Engineer: The target is dihydroneopterin triphosphate 2'-epimerase from Gammaproteobacteria.

Target sequence: MPRLEPGMARIRVKDLRLRTFIGIKEEEILNKQDVLINLTILYPAADAVEVNDIEHALNYRTITKAIIRHVEENRFALLERMTQEILDLVMENPAVRYAEVEVDKPHALRFAESVSITLAGHR

Starting minibinder: HATQEDQEELERRLQRYRAFVMEIAQDQNASPALRQLARAQLEQLRDILRNGGLNLEQGRAVMRAMLHTIVTAIYADQRAQQRQRRAQGQQQQ

Co-folded model of the target and the binder:
Amino acid sequence: MPRLEPGMARIRVKDLRLRTFIGIKEEEILNKQDVLINLTILYPAADAVEVNDIEHALNYRTITKAIIRHVEENRFALLERMTQEILDLVMENPAVRYAEVEVDKPHALRFAESVSITLAGHR
Amino acid sequence: HATQEDQEELERRLQRYRAFVMEIAQDQNASPALRQLARAQLEQLRDILRNGGLNLEQGRAVMRAMLHTIVTAIYADQRAQQRQRRAQGQQQQ
């Protein structure tokens, strides 16, 4: 995780819970699974301090809505692919300097709370 | 006795799979090729479920093959649709 420097902001989307199809096994193709998405975005925030750039606040809501639509409307063979596609959606916003996306499959292993994949991108 | 229960379970799995494939065959957002594949699999499933001669090993193998084929086609169709939507969105900018 890059250091948070003056003039930059960090937005966190915590535990966004969605349901979708992940995997290629019969039961995974036929049944939706829960996923938890944790998103970290670093972006220039000097304008937000001046209250002149409402577009930055609106953009993370737009980013989140795009993620929800993408995850709920598609199927994913691999958790890594799903995580990369979410990261790509986030990075489409040119204001995003760095993003980190973590996707958890709760109870994917019998004795573990979850299995997760984290991918990151920067500009 | 265990073989009979295994045969009944295979038939239940095939019926569930048939319902899934039927939804694909009727999906207006699926490509014509994907819908045609789904219809071909429905015909194959109809023959399997109507005929009582398929043993457990053959049934499991056929289902595995059908699943692999349809899953591959679903993801290929999904990727093609995503590329088309991106190309159309870029022209509108």

Analyst: All structures and effects on binding here are computed rather than measured, based on how a prediction model judges the interface.

Engineer: Does R60E weaken or strengthen the binder's grip?

Analyst: Neither, the predicted grip is essentially unchanged. Position 60, in the binder's third helix, makes no lasting target contact with either charge. Binder R16 gains a hydrogen bond to target N31, without evident benefit. The starting design remains the parent.

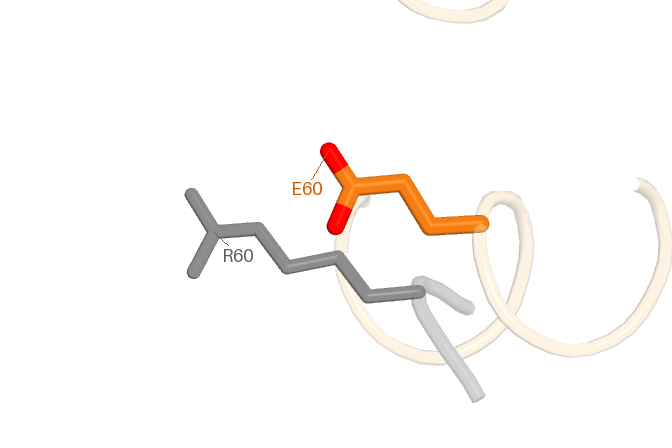
R60E, with the old side chain gray and the new one orange; target residues, blue in close-ups, are too distant to appear. Only one of the repeated predictions is pictured each time, with dashes for its possible hydrogen bonds; the text counts only contacts that most of the models share.

Engineer: How does predicted affinity change with R13A?

Analyst: It falls sharply, so the parent stays. R13, in the binder's first helix, rests against target E26 and forms a salt bridge with it. Alanine has neither the reach nor the charge, which probably explains why the mutant has no reliable placement.

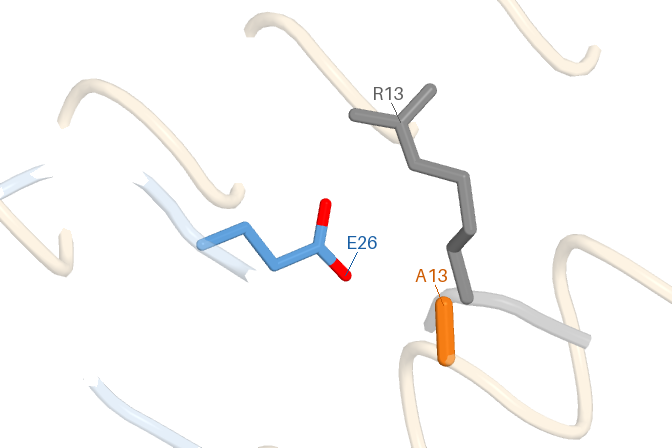
R13A beside target E26.

Engineer: True or false: the F20K, Q78H mutant binds less tightly than the parent.

Analyst: True, far less tightly in the prediction, with no dependable binding arrangement. Binder F20, in the first helix, lies against target I29, L30 and R75. Binder Q78, in the third, touches target N74 and hydrogen-bonds to the R75 backbone. Lysine may suit that greasy, arginine-flanked patch poorly, and histidine may miss the bond. Neither is kept.

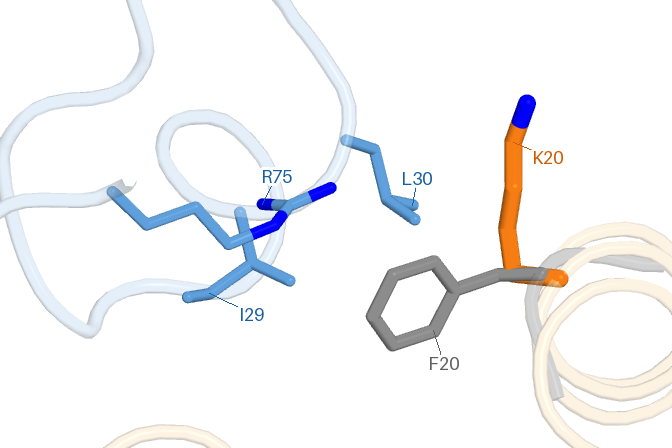
F20K laid onto the parent's pose, with target I29, L30 and R75.

Engineer: Do Y17A and F20V make the binder stickier?

Analyst: Yes, it is predicted to be stickier, and this becomes the parent. Y17 has no stable target contact, while A17 grazes target L30. V20 keeps only target R75 from the phenylalanine's contacts. The binder shifts: its R16 hydrogen-bonds to target N31 and the L30 backbone, and its I70 meets target I29. Binder V71 leaves I29, and binder Y75 loses target R75 and its bond to the F76 backbone. Less bulk on the first helix may allow better seating, though neither mutation can be credited alone.

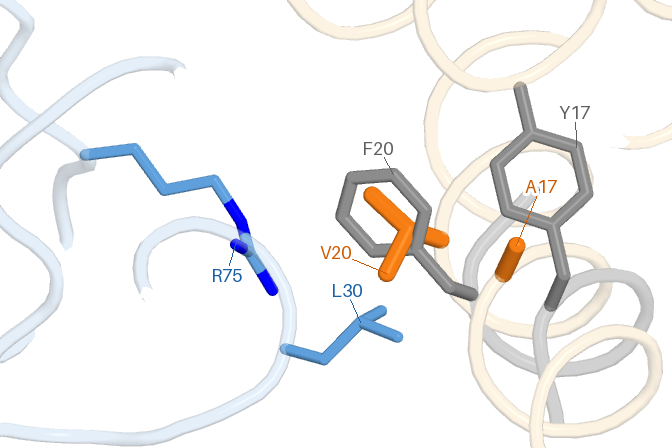
Y17A and F20V with the two binders superimposed, near target L30 and R75.

Engineer: Does the binder bind better with Y75F?

Analyst: No, it is predicted to bind worse, so tyrosine stays. Y75, in the binder's third helix, sits against target I24 and A77, whereas phenylalanine meets F76 and A77. The pose moves. Binder R13 gains a salt bridge to target E27, but binder M63, I70 and V71 lose target E26, I29 and I24 respectively, despite fresh hydrophobic contacts nearby. The hydroxyl may help set the ring's position, although it shows no hydrogen bond to the target in this parent.

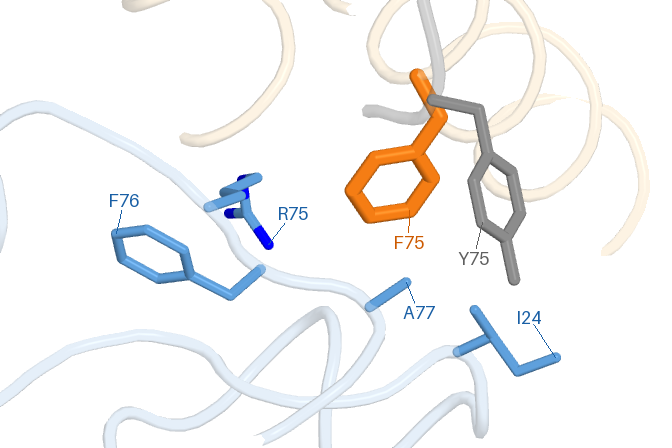
Y75F among target I24, R75, F76 and A77.

Engineer: Do A17V and Q81V make it a weaker binder?

Analyst: Yes, much weaker by prediction, and its position becomes uncertain. Binder A17 just brushes target L30, so valine might crowd it. Binder Q81, in the third helix, hydrogen-bonds to target N74, which a valine side chain cannot do. Valine also favors helices less than either original residue. Both are dropped.

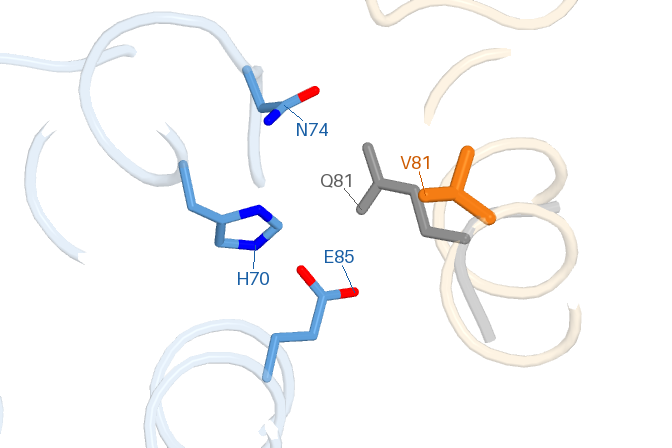
Q81V near target H70, N74 and E85.

Engineer: What do Q78M and R85Y do to the grip?

Analyst: They weaken the predicted grip greatly, and neither is kept. Binder M78 still lies against target R81, but the backbone hydrogen bond seen with Q78 disappears. Further along the third helix, Y85 touches target E92 without the arginine's salt bridge. Binder L67 gains target L30, which apparently cannot offset the lost polar contacts.

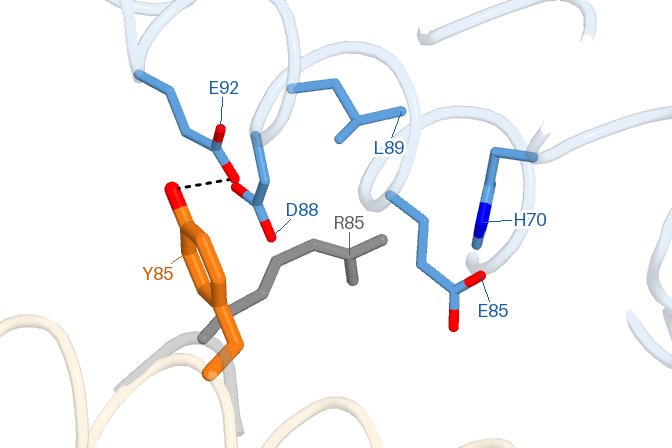
R85Y near target E85, D88, L89 and E92.

Engineer: Describe the change in predicted affinity from R13K with V71F.

Analyst: It drops steeply, no convincing complex forms, and the parent stands. Lysine keeps the charge that binder R13 offers target E26, but is shorter and has fewer hydrogen-bond donors. Binder V71 fits against target I24, where a phenyl ring may be too large. Either could be responsible.

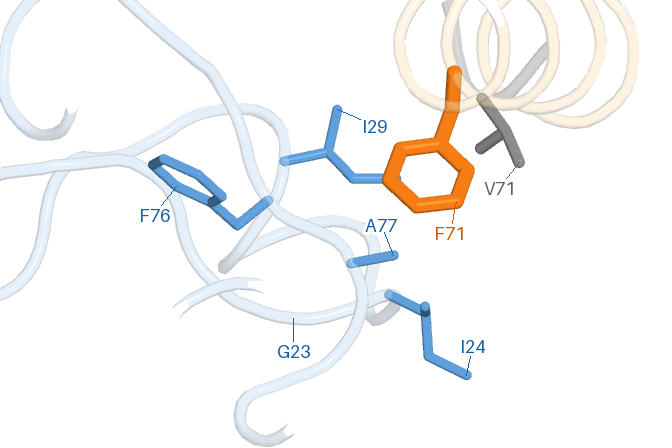
V71F near target G23, I24, I29, F76 and A77.

Engineer: True or false: I70M with R85K loosens binding.

Analyst: True, modelled binding is far looser and the placement unreliable, so both are dropped. Binder I70 contacts target I29, and binder R85 pairs with target E92. The mutations preserve hydrophobicity and charge respectively, so shape or reach may matter at one or both sites.

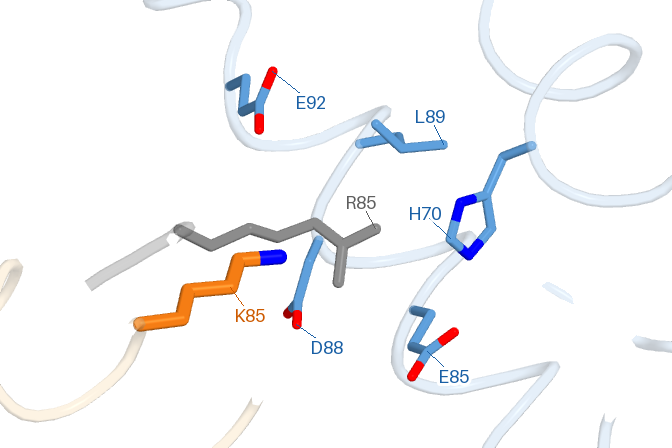
R85K near target E85, D88, L89 and E92.

Engineer: Is the binder stickier with R16I and V71F?

Analyst: No, it is predicted to be far less sticky, with no settled pose, and neither carries forward. Binder R16 lies along target L30, hydrogen-bonding to its backbone and to N31. Isoleucine cannot supply those bonds. V71F again puts bulk beside target I24, making it a suspect, though it is never tested alone.

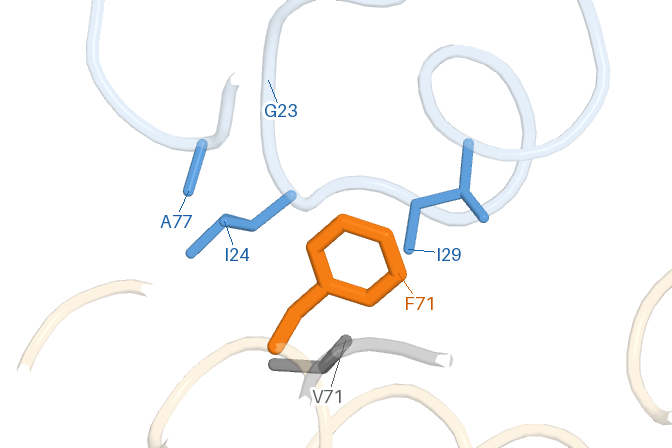
V71F beside target G23, I24, I29 and A77.

Engineer: Does it bind better with V20Q and Q92H?

Analyst: No, the prediction is far worse, without a trustworthy pose, and the parent stays. Binder V20 rests against target R75, and glutamine is longer and polar. Binder Q92, near the chain's end, has no persistent target contact. That points toward position 20 without proving it.

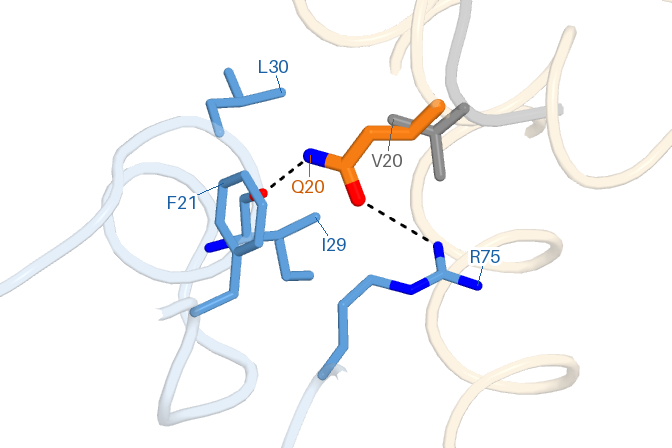
V20Q near target F21, I29, L30 and R75.

Engineer: Do R16E and Q78A make a weaker binder?

Analyst: Yes, a far weaker one is predicted, with no clear docking position. Glutamate cannot replace binder R16 as a hydrogen-bond donor to the target L30 backbone, and it brings negative charge toward an already acidic target helix. Alanine removes most of the side chain that binder Q78 lays against target R81. Both are discarded.

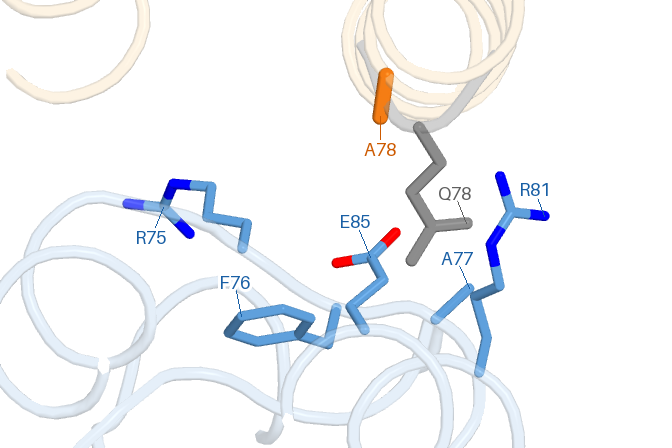
Q78A laid onto the parent's pose, with target R75, F76, A77, R81 and E85.

Engineer: Do R16L and Q78R strengthen or weaken the grip?

Analyst: They weaken it greatly in the prediction, leaving the pose in doubt and the parent in place. Leucine might still touch target L30 but cannot make binder R16's hydrogen bonds. Arginine at binder 78 would face the like charge of target R81. Each replacement of R16 accompanies a large loss, though always with another mutation.

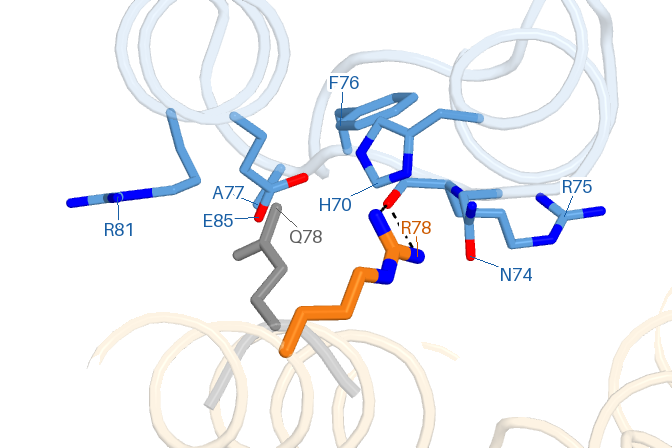
Q78R near target N74, R75, F76, A77, R81 and E85.

Engineer: What happens to predicted affinity with Q82R?

Analyst: It falls a long way, with no credible pose, so glutamine stays. Q82, in the binder's third helix, only skims target R81. A longer, positive side chain plausibly repels or crowds that arginine. Even a marginal contact can limit what a position tolerates.

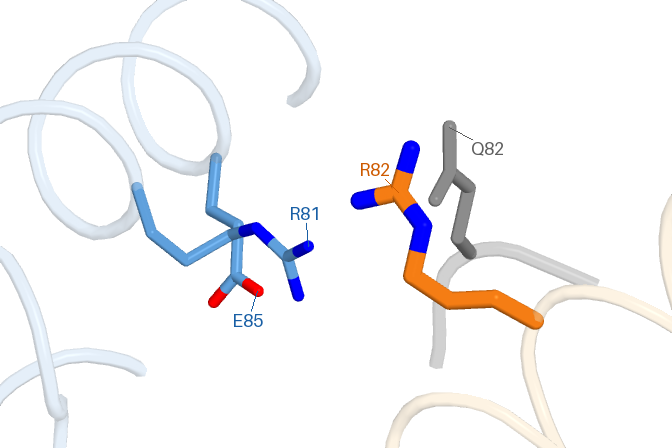
Q82R near target R81 and E85.

Engineer: True or false: the M66L, Q81K mutant binds less tightly than the parent.

Analyst: False, it is predicted to bind more tightly and becomes the parent. Binder 66, in the third helix, has no regular target contact as either residue. Binder 81 trades its hydrogen bond with target N74 for packing and a salt bridge with target E85. Binder R13 adds packing against target E26 and L30 and a salt bridge to E27, while binder M63 leaves E26. The lysine's charge pairing is the likelier cause, but M66L could contribute indirectly.

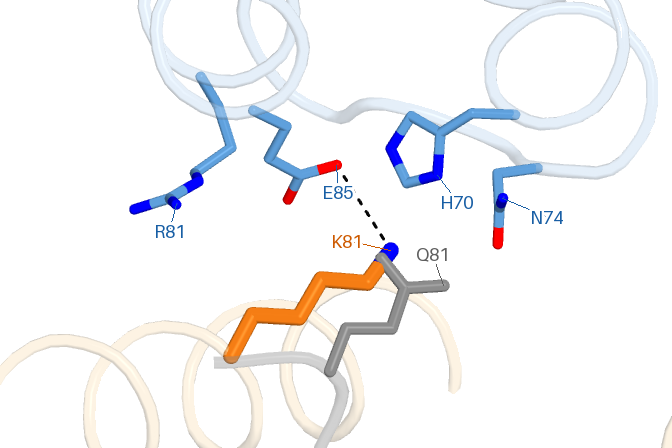
Q81K near target H70, N74, R81 and E85.

Engineer: Do I70A and K81E make it stickier?

Analyst: No, less sticky by prediction, so the parent holds. Binder A70 scarcely reaches target I29, which isoleucine covers. Binder E81 loses the salt bridge, merely brushing target H70 and the like-charged E85. Binder R16 also loses its bond to the target L30 backbone, although binder Q78 regains a backbone bond with target R81. Poorer packing and charge mismatch may both contribute.

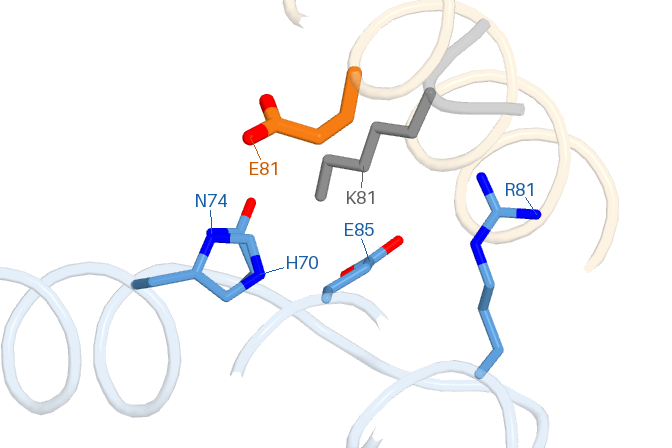
K81E near target H70, N74, R81 and E85.

Engineer: Does binding improve with V71S and R85Y?

Analyst: No, predicted binding is far worse, the placement is unresolved, and both are dropped. Serine gives up binder V71's hydrophobic fit against target I24. In this parent, binder R85 touches target Q84 and sits near the like charge of target R81. Tyrosine would remove that repulsion, but any relief is evidently outweighed.

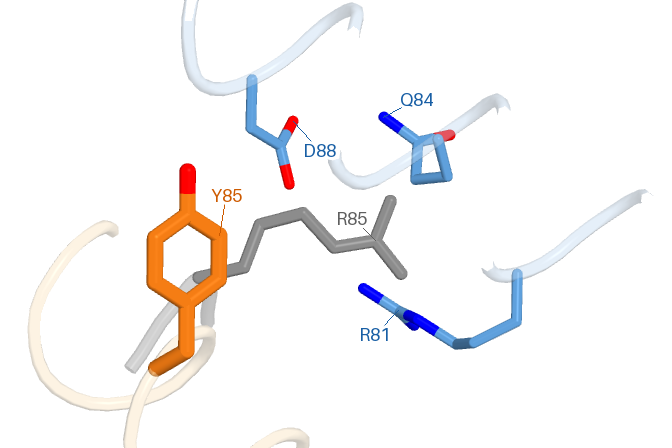
R85Y laid onto the parent's pose, with target R81, Q84 and D88.

Engineer: Does A80R make it a weaker binder?

Analyst: No, a stronger one is predicted, and it becomes the parent. Position 80, in the binder's third helix, makes no sustained target contact before or after. Nearby, binder Q82 settles against target R81, and binder R85 no longer sits close to that positive charge. The effect seems indirect, and the contacts do not show how it arises.

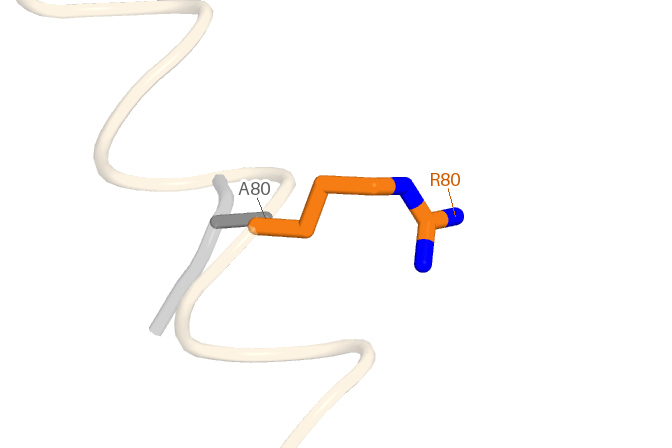
A80R, with no target residue near enough to draw.

Engineer: Do I74R and R85L weaken or strengthen the grip?

Analyst: They weaken the predicted grip severely, and no reliable pose remains. Binder I74, in the third helix, nestles against the target loop of R75, F76 and A77, where arginine would bring charge to a largely hydrophobic contact. Binder R85 now forms a salt bridge with target D88, which leucine cannot make. Neither is kept.

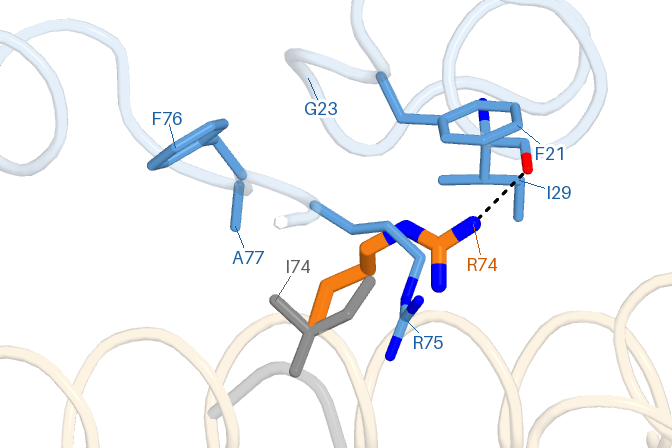
I74R near target F21, G23, I29, R75, F76 and A77.

Engineer: Which design comes out best overall?

Analyst: The one carrying Y17A, F20V, M66L, A80R and Q81K. It is predicted to bind far better than the start, with a confidently modelled interface.

Its sequence: HATQEDQEELERRLQRARAVVMEIAQDQNASPALRQLARAQLEQLRDILRNGGLNLEQGRAVMRALLHTIVTAIYADQRRKQRQRRAQGQQQQ

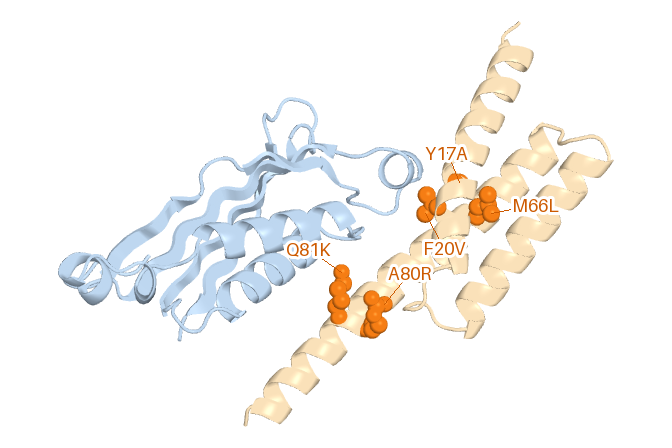
The final complex, with the target pale blue, the binder pale orange and side chains that differ from the start as orange spheres.

Engineer: What does this target want from a binder?

Analyst: The predictions favor a hydrophobic center flanked by matched charges. On the binder's first helix, they favor arginine at 13 for target E26 and E27, arginine at 16 for target L30 and N31, and small residues at 17 and 20. On the third helix, binder L67, I70, V71, I74 and Y75 cover target I24, I29 and the R75 to A77 loop, with tyrosine preferred over phenylalanine at 75. Beyond them, neutral glutamines at binder 78 and 82 suit target R81, while binder K81 and R85 pair with target E85 and D88. Arginine at binder 80 helps without direct contact.

The predictions disfavor stripping the side chain from binder 13 or placing arginine at 82. More tentatively, since the evidence comes from paired mutations, they argue against losing arginine at binder 16 or 85, long polar residues at 20, bulk or polarity at 71, positive charge at 74 or 78, and negative charge at 81.